Interviewer: What surface does the binder cover? Our target is the carboxyl transferase beta subunit of a bacterial acetyl-CoA carboxylase, possibly just one domain.

Target sequence: MEGSVPRTIQAACAVIQREDGAILMVKRLNPPEAGLWSVPGGKVDPGESLRDAAAREAFEETGLRVEVGQRLWTAQLAWDDDIVYELHDFAASPIGGVLQAGDDAAEVRWVPADQISSMPLVAALLDHLRAAGLAPRR

Starting binder, a 92-residue minibinder: SPEAEERLRQIYVVQEAQQLRLMVGYMGRLRQYFGLEDPEIEGAIEQAAAFRAALVGGAPLTLDEIIDRYSETARAYAPVVEKYKRRKEAQQ

Predicted starting complex, target first:
């Protein structure tokens, strides 16, 4: 019976914003989101806080160390027939490191706020960014 | 450009139709597992299924309409997932 109910997995993401408003985006390498752009993030490790997970994933995927701020939104991402991710997206600022794509990212890029809507983003991300004031409304 | 916007629209149609299929399946399984007769869950299922049918059927939706309607659907879906979490926690 429990095998028929999808698992909820906790994930944390960092919306890293530079002083000029550009947002650090990661082009996904692996299915089902291969070729789509998202923000750095991933599963929370056992015993890890959401904020620590956001910072760790930012470093692993982009090479940047960040200061993690307030939570911007929570989202539910349907992943496959058995898994739903609960995503916790935090504001973040770069404080060090050298930008480079990690193992599970095809590319990392600073994207100016006014160019975000022209990118093929993962589901719902554009609406969340707009609602948070981080991308221009249409 | 109109050509770039149309290319992006097609990507979102494919991506969101798949997400909506998964949402409908999840909500249906939660309803079945917990034996819930809940108008909120039924409404969320109907909303997601109708939107997916429109996408798959080629409804002439603009990119902005697709983004907006998906966001509305996701907002209806989130409370259903939260009900699952509360019910599962209560079983411990």
């Amino acid at each position: 019976m429990e095998g028929s109910v999808p698992r909820t997995i906790q994930a944390a993401c960092a919306v890293i914003q530079r002083e000029d408003g550009a947002i650090l985006m990661v082009k996904r390498l692996n299915p089902p989101e291969a070729g789509l752009w998202s923000v750095p993030g991933g599963k929370v490790d056992p015993g890890e806080s959401l904020r620590d997970a956001a910072a760790r994933e930012a470093f692993e995927e982009t090479g940047l160390r960040v200061e993690v701020g307030q939570r911007l939104w929570t989202a539910q991402l349907a992943w496959d027939d058995d898994i739903v991710y609960e995503l916790h997206d935090f504001a973040a600022s770069p404080i060090g490191g050298v930008l480079q794509a990690g193992d599970d990212a095809a590319e990392v890029r600073w994207v100016p706020a006014d160019q975000i809507s022209s990118m093929p983003l993962v589901a719902a991300l554009l609406d969340h960014l707009r609602a948070a004031g981080l991308a221009p409304r249409r | 450009s109109p050509e770039a916007e149309e290319r992006l629209r097609q990507i979102y149609v494919v991506q969101e139709a798949q997400q909506l299929r998964l949402m409908v399946g999840y909500m249906g399984r939660l309803r079945q597992y917990f034996g819930l007769e809940d108008p909120e869950i039924e409404g969320a299922i109907e909303q997601a299924a109708a939107f997916r049918a429109a996408l798959v059927g080629g409804a002439p939706l603009t990119l902005d309409e697709i983004i907006d309607r998906y966001s509305e659907t996701a907002r209806a879906y989130a409370p259903v997932v939260e009900k699952y979490k509360r019910r599962k926690e209560a079983q411990q």

Designer: Its first and third helices cover the target's strands around Q76 to E86, with the acidic D80 to D82 turn, plus the stretch from S118 to D127 and both chain ends. All structures and binding effects here are computed, with nothing measured in an assay.

Interviewer: We begin with the binder mutations L8A and Q15M. Is that a predicted improvement or regression?

Designer: A large regression. L8 rests against target S118 and P120, and Q15 hydrogen-bonds to the backbone of L121 and A123. Alanine shortens one side chain and methionine cannot make the other's bonds. The variant has no reliable placement, and either mutation could be responsible.

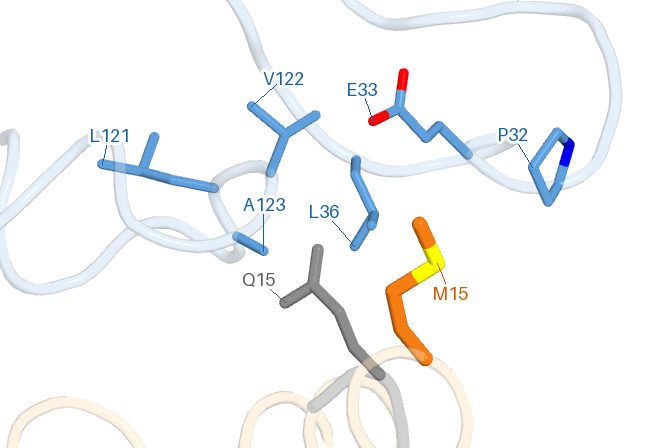
Q15M near target L121, V122 and A123, with the old side chain gray, the new one orange and target residues blue. Each close-up shows one of several predicted models, with close polar atoms joined by dashes; the text counts only contacts that most of the models share.

Interviewer: L30K with R75D: does predicted binding go up, down or flat?

Designer: Far down. L30 only grazes target V5 and P6, and R75 has no lasting contact, yet the model can no longer settle the complex. Those sparse contacts don't explain the loss.

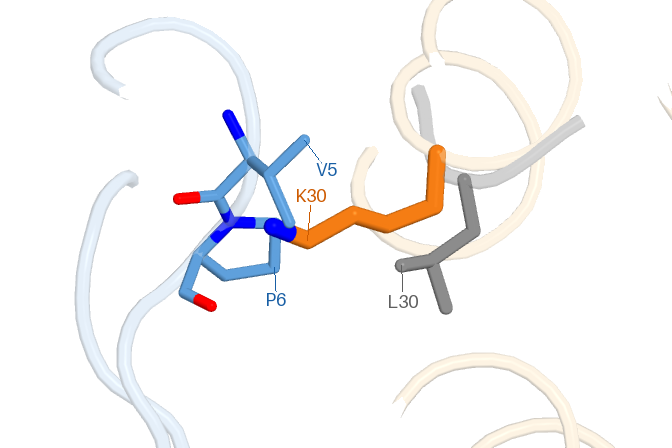
L30K, overlaid on the earlier pose, beside target V5 and P6.

Interviewer: Is R21H expected to engage the target more strongly?

Designer: No, much less strongly. R21 forms a salt bridge with target D81. Histidine is shorter and mostly neutral, which may be why the binding position becomes uncertain.

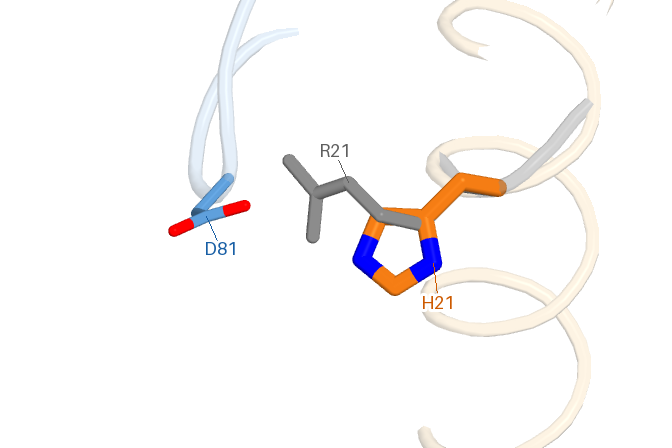
R21H, overlaid on the earlier pose, beside target D81.

Interviewer: Can E16N out-bind the incumbent, still our starting design, in the model?

Designer: Yes, by a wide margin, and it takes over. E16 has no stable contact, and N16 just brushes target A123. Elsewhere, binder L22 gains target W79, and Y26 gains D82 and a bond to the R7 backbone. Some contacts go, including R21's salt bridge, so that bridge is evidently dispensable here. Shedding negative charge near an acidic surface may help, but direct contacts don't explain the gain.

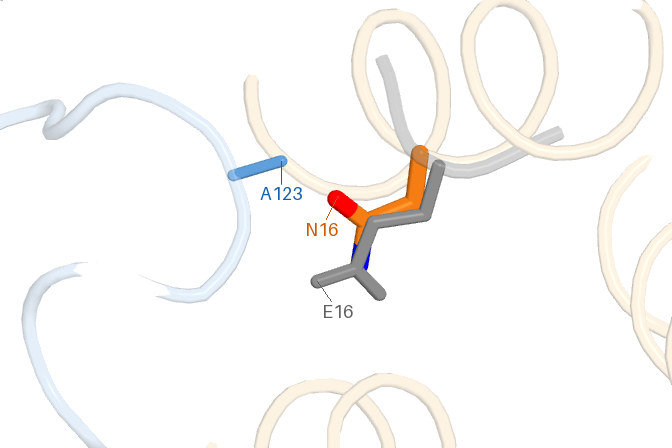
E16N beside target A123.

Interviewer: For predicted binding, is D68E an improvement or a regression?

Designer: A regression. D68 lies near the like-charged target D127 but pairs with R138. E68 holds no regular contact, suggesting that the longer side chain misplaces the charge.

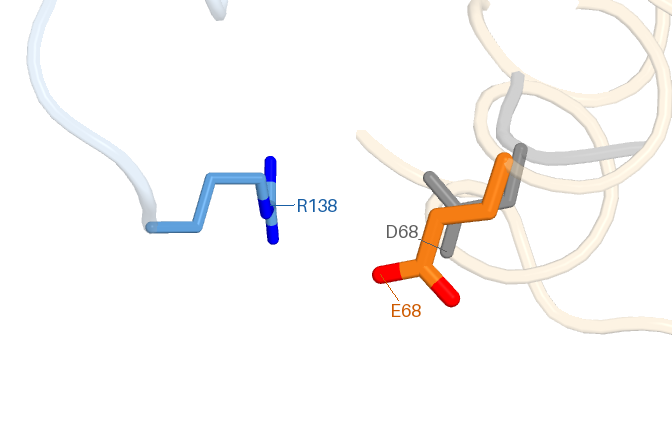
D68E beside target R138.

Interviewer: Up, down or flat for E82Q in the prediction?

Designer: Up, so it joins E16N in the incumbent. Binder E82 sits near target E86, acid against acid, whereas Q82 hydrogen-bonds to it. Removing that repulsion is the likely benefit. Binder D64 also picks up a salt bridge with target R130.

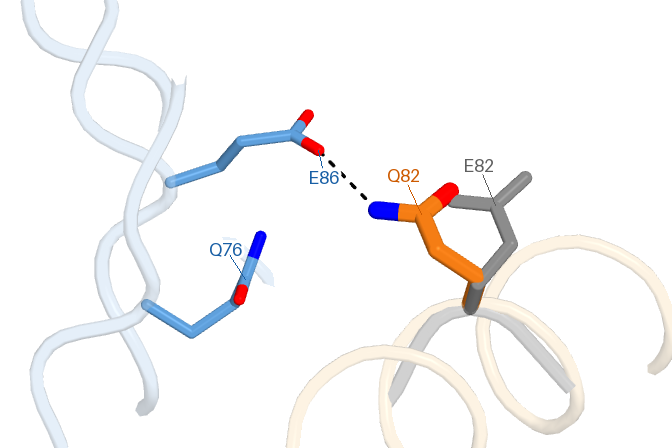
E82Q near target Q76 and E86.

Interviewer: Should L8K with V81A give a stronger modelled grip?

Designer: No, a far weaker one, with no dependable pose. L8 covers target S118, M119 and P120, and V81 leans on Q76. Adding charge to the first contact or trimming the second could do the damage.

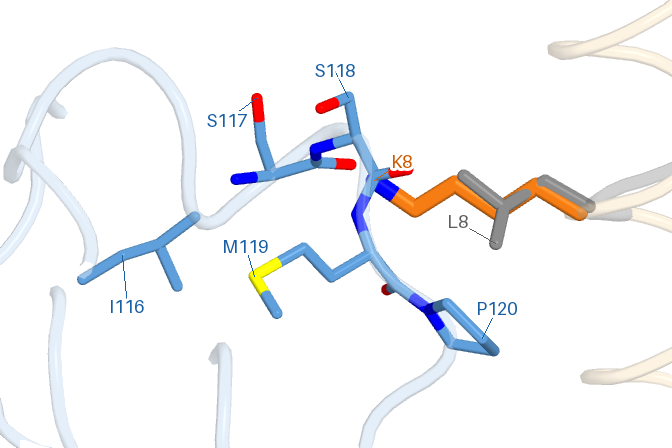
L8K, overlaid on the earlier pose, near target S118, M119 and P120.

Interviewer: Can D64N beat the incumbent's predicted binding?

Designer: No, it falls short. Neutral N64 gives up the salt bridge with target R130 and rests against R138 instead. The lost pairing may matter, though contacts elsewhere shift too.

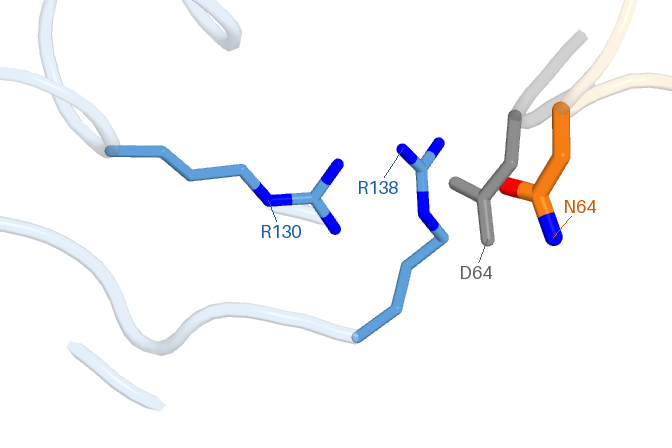
D64N near target R130 and R138.

Interviewer: Does the model call L8Y an improvement or a regression?

Designer: A large regression. Tyrosine keeps leucine's contacts with target S118 to P120 and adds a hydrogen bond to the S118 backbone. But binder Q19 loses A123, Y26 loses D81 and D64 loses R130. Perhaps the ring disturbs the seating; an extra bond doesn't guarantee a better fit.

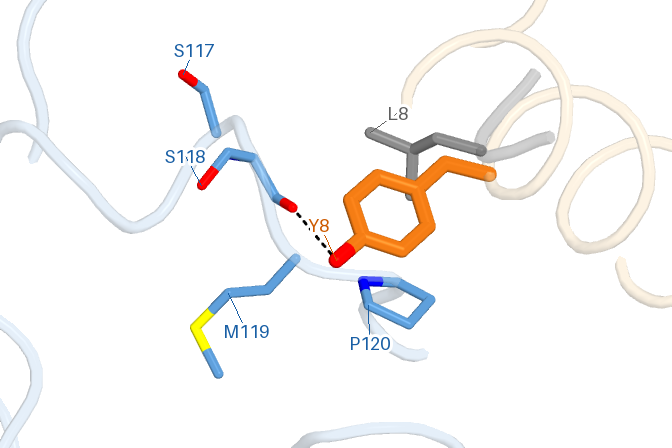
L8Y against target S118, M119 and P120.

Interviewer: I11H with I67E: computed binding up, down or flat?

Designer: Sharply down. H11 still meets target P120, as isoleucine does. I67 lies against L126 and D127, while E67 bridges to R130 and R138 but brings an acid near D127, and binder D64 loses R130. Both mutations replace a hydrophobic contact with a polar group, a plausible cost that I can't divide between them.

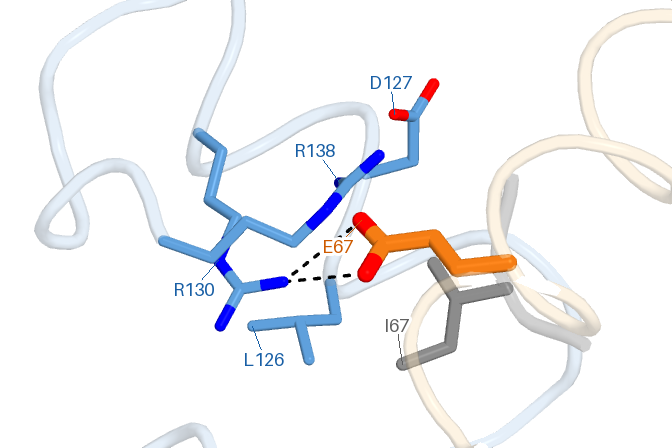
I67E among target L126, D127, R130 and R138.

Interviewer: Will L8N with Y26V strengthen predicted engagement?

Designer: No, it weakens greatly. N8 bonds to the target's S118 backbone but gives up leucine's snug fit. Y26 spans target P6 and D81 through V84, whereas valine reaches only V84. Lost coverage at either site could explain it.

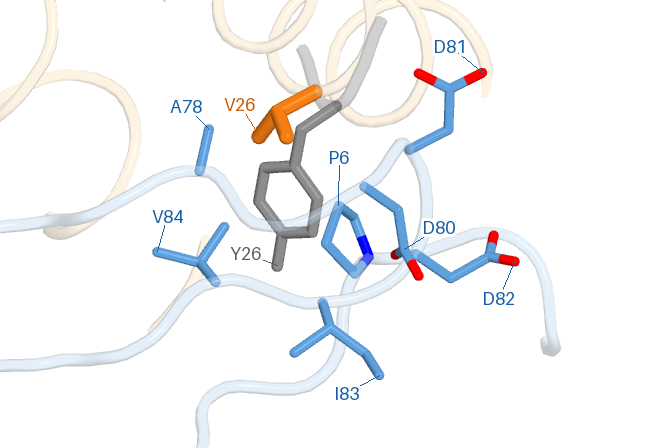
Y26V near target P6 and D81 through V84.

Interviewer: Is I41L with Y77F predicted to out-bind the incumbent?

Designer: Yes, and both are carried forward. Position 41, in the binder's second helix, stays off the target with either side chain. F77 keeps tyrosine's contacts with target Q76 and V84 and adds A78. A ring without the hydroxyl may suit that largely nonpolar patch, but I41L could contribute through the fold.

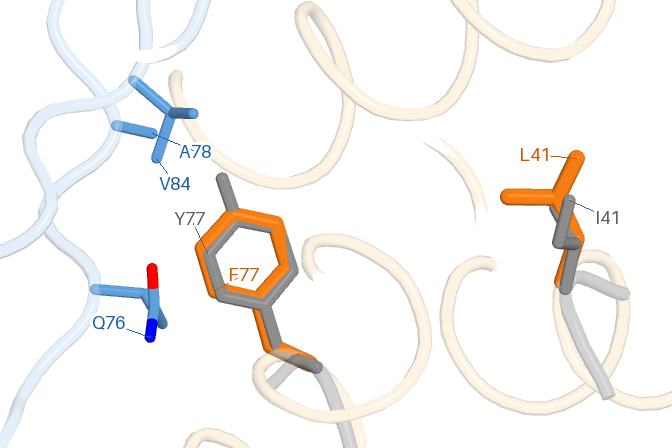
Y77F, made with I41L, near target Q76, A78 and V84.

Interviewer: Is L22N a modelled improvement or regression?

Designer: Neither; it performs on par, so leucine stays. Asparagine keeps the contacts with target A78 and W79 and hydrogen-bonds to their backbone. Those bonds may only repay the cost of burying a polar group.

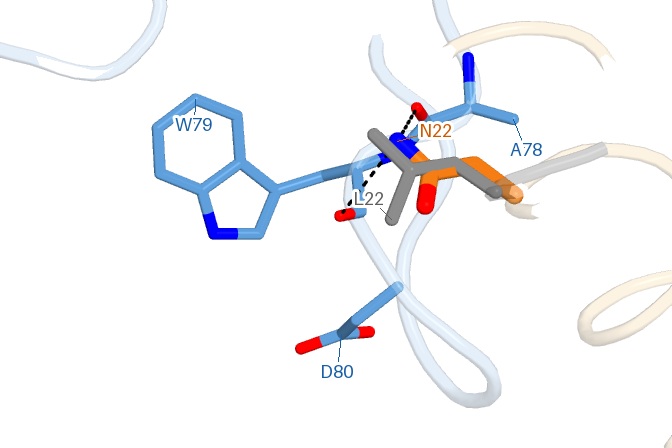
L22N beside target A78, W79 and D80.

Interviewer: Which way does G25A move predicted binding?

Designer: It stays flat, and the incumbent stands. Glycine and alanine both just skim target D81, so the methyl apparently fits without adding much.

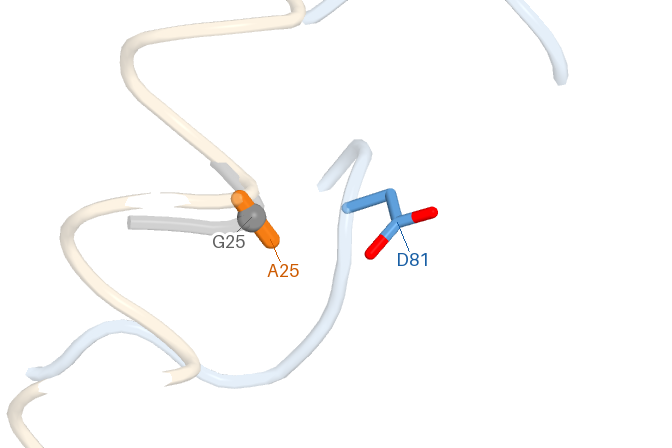
G25A beside target D81.

Interviewer: Are Y12E and R29I together expected to engage more strongly?

Designer: No, far less, and the placement becomes unreliable. Y12 rests on target P120 and bonds to the M119 and L121 backbone. R29 bonds to the S4 backbone, touches P6 and D81, and forms a salt bridge with D82. Removing either the ring or the positive charge could be costly.

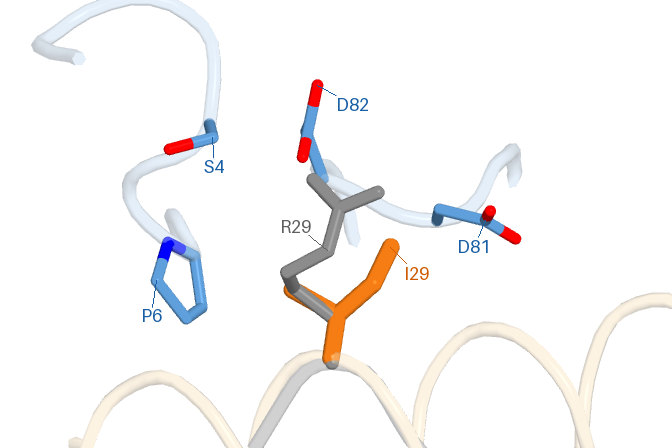
R29I, overlaid on the earlier pose, near target S4, P6, D81 and D82.

Interviewer: Can R75P outdo the incumbent in the prediction?

Designer: No, it falls far short. R75 only brushes target D127, and P75 makes no lasting contact. But the binder shifts, Y12 loses its backbone bonds and Q15 leaves target L36. Proline probably distorts the third helix.

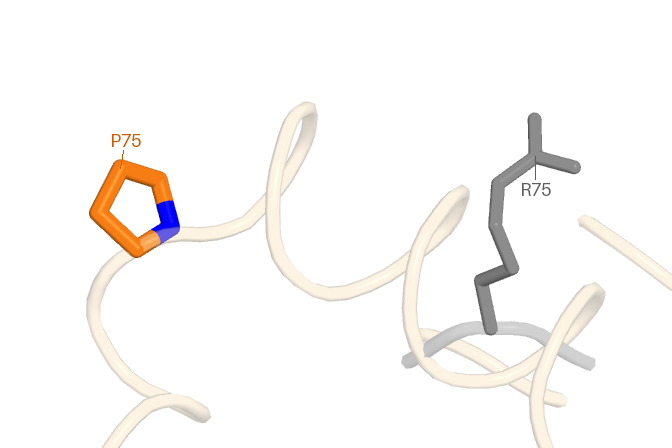
R75P, with the old binder overlaid on the new pose and no target residue close enough to draw.

Interviewer: D64Y: predicted improvement or regression?

Designer: Neither, so aspartate stays. In this incumbent D64 simply rests against target R138, and so does tyrosine, while binder R75 gains a salt bridge with D127. Given the earlier asparagine result, charge alone can't explain this position; the ring may compensate, or the changed background may matter.

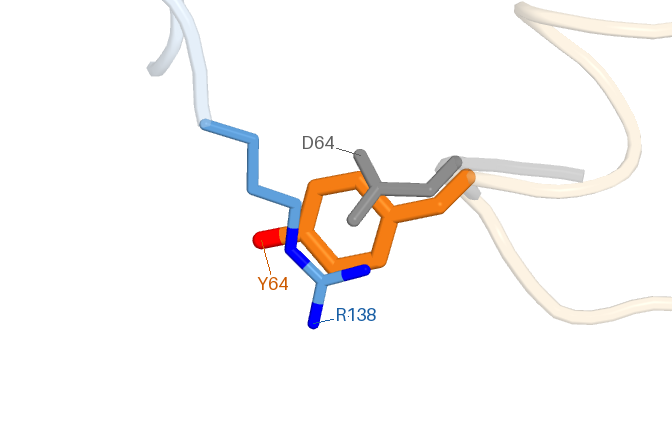
D64Y beside target R138.

Interviewer: Up, down or flat for the binder's L36D, as modelled?

Designer: Flat, and it isn't kept. This loop position makes no regular target contact with either side chain, which probably explains the tolerance.

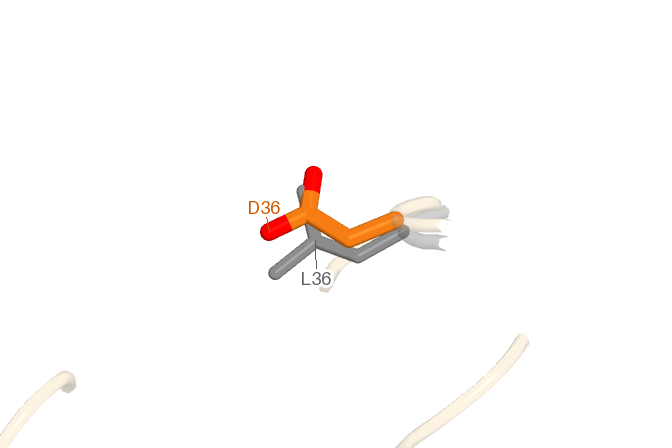
L36D, with no target residue close enough to draw.

Interviewer: Will G25N with F77P tighten predicted binding?

Designer: No, it is much weaker, without a trustworthy pose. Proline removes the ring lying on target Q76, A78 and V84 and may kink the helix, while asparagine adds bulk near D81. I suspect the proline, but this round doesn't isolate it.

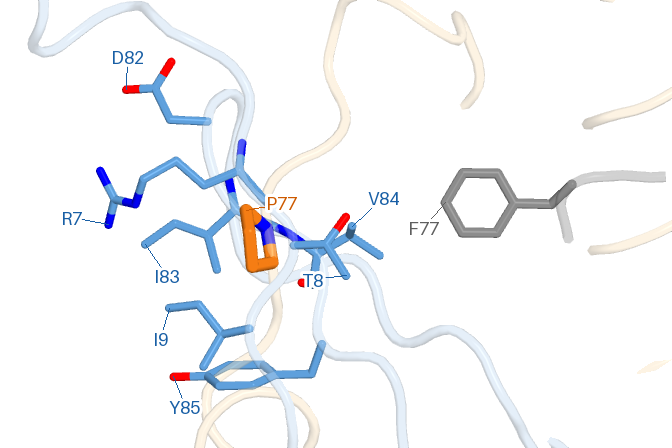
F77P, overlaid on the earlier pose, near target R7, T8, I83 and V84.

Interviewer: Which design comes out best overall?

Designer: The one carrying E16N, I41L, Y77F and E82Q. It is predicted to bind far better than the start, with a confidently modelled interface.

Final sequence: SPEAEERLRQIYVVQNAQQLRLMVGYMGRLRQYFGLEDPELEGAIEQAAAFRAALVGGAPLTLDEIIDRYSETARAFAPVVQKYKRRKEAQQ

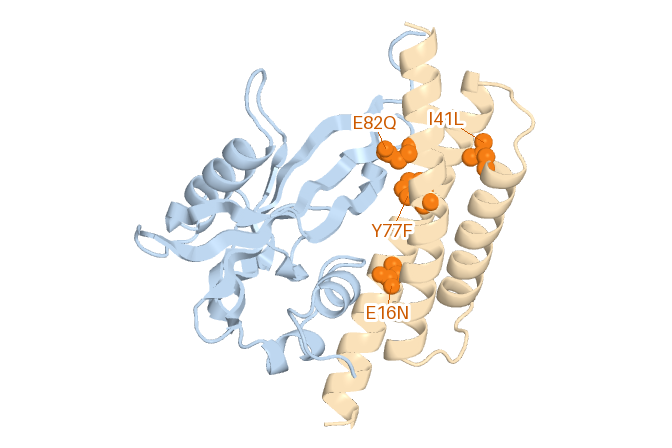
The final complex, with the target pale blue, the binder pale orange and changed side chains as orange spheres.

Interviewer: So what does this target want from a binder?

Designer: The predictions favor binder L8, I11 and Y12 around target P120, with tyrosine also bonding to the backbone. They favor Y26's broad ring and R29's positive charge at the acidic turn, and F77 and V81 over target Q76 and V84. Binder I67, Y70 and S71 cover the A123 to D127 region, while the short acid D68 pairs with target R138 and K85 with E86. Many of these preferences rest on paired mutations or contacts alone.

Neutral amides are favored over glutamate at binder positions 16 and 82, the latter probably for relieving repulsion, since its hydrogen bond doesn't persist in the final model. Positions 22, 25, 36 and 64 each tolerate a substitution without gain. The predictions argue against proline in the third helix, histidine at 21, replacing L8, and giving up hydrophobic coverage merely to add a hydrogen bond or salt bridge.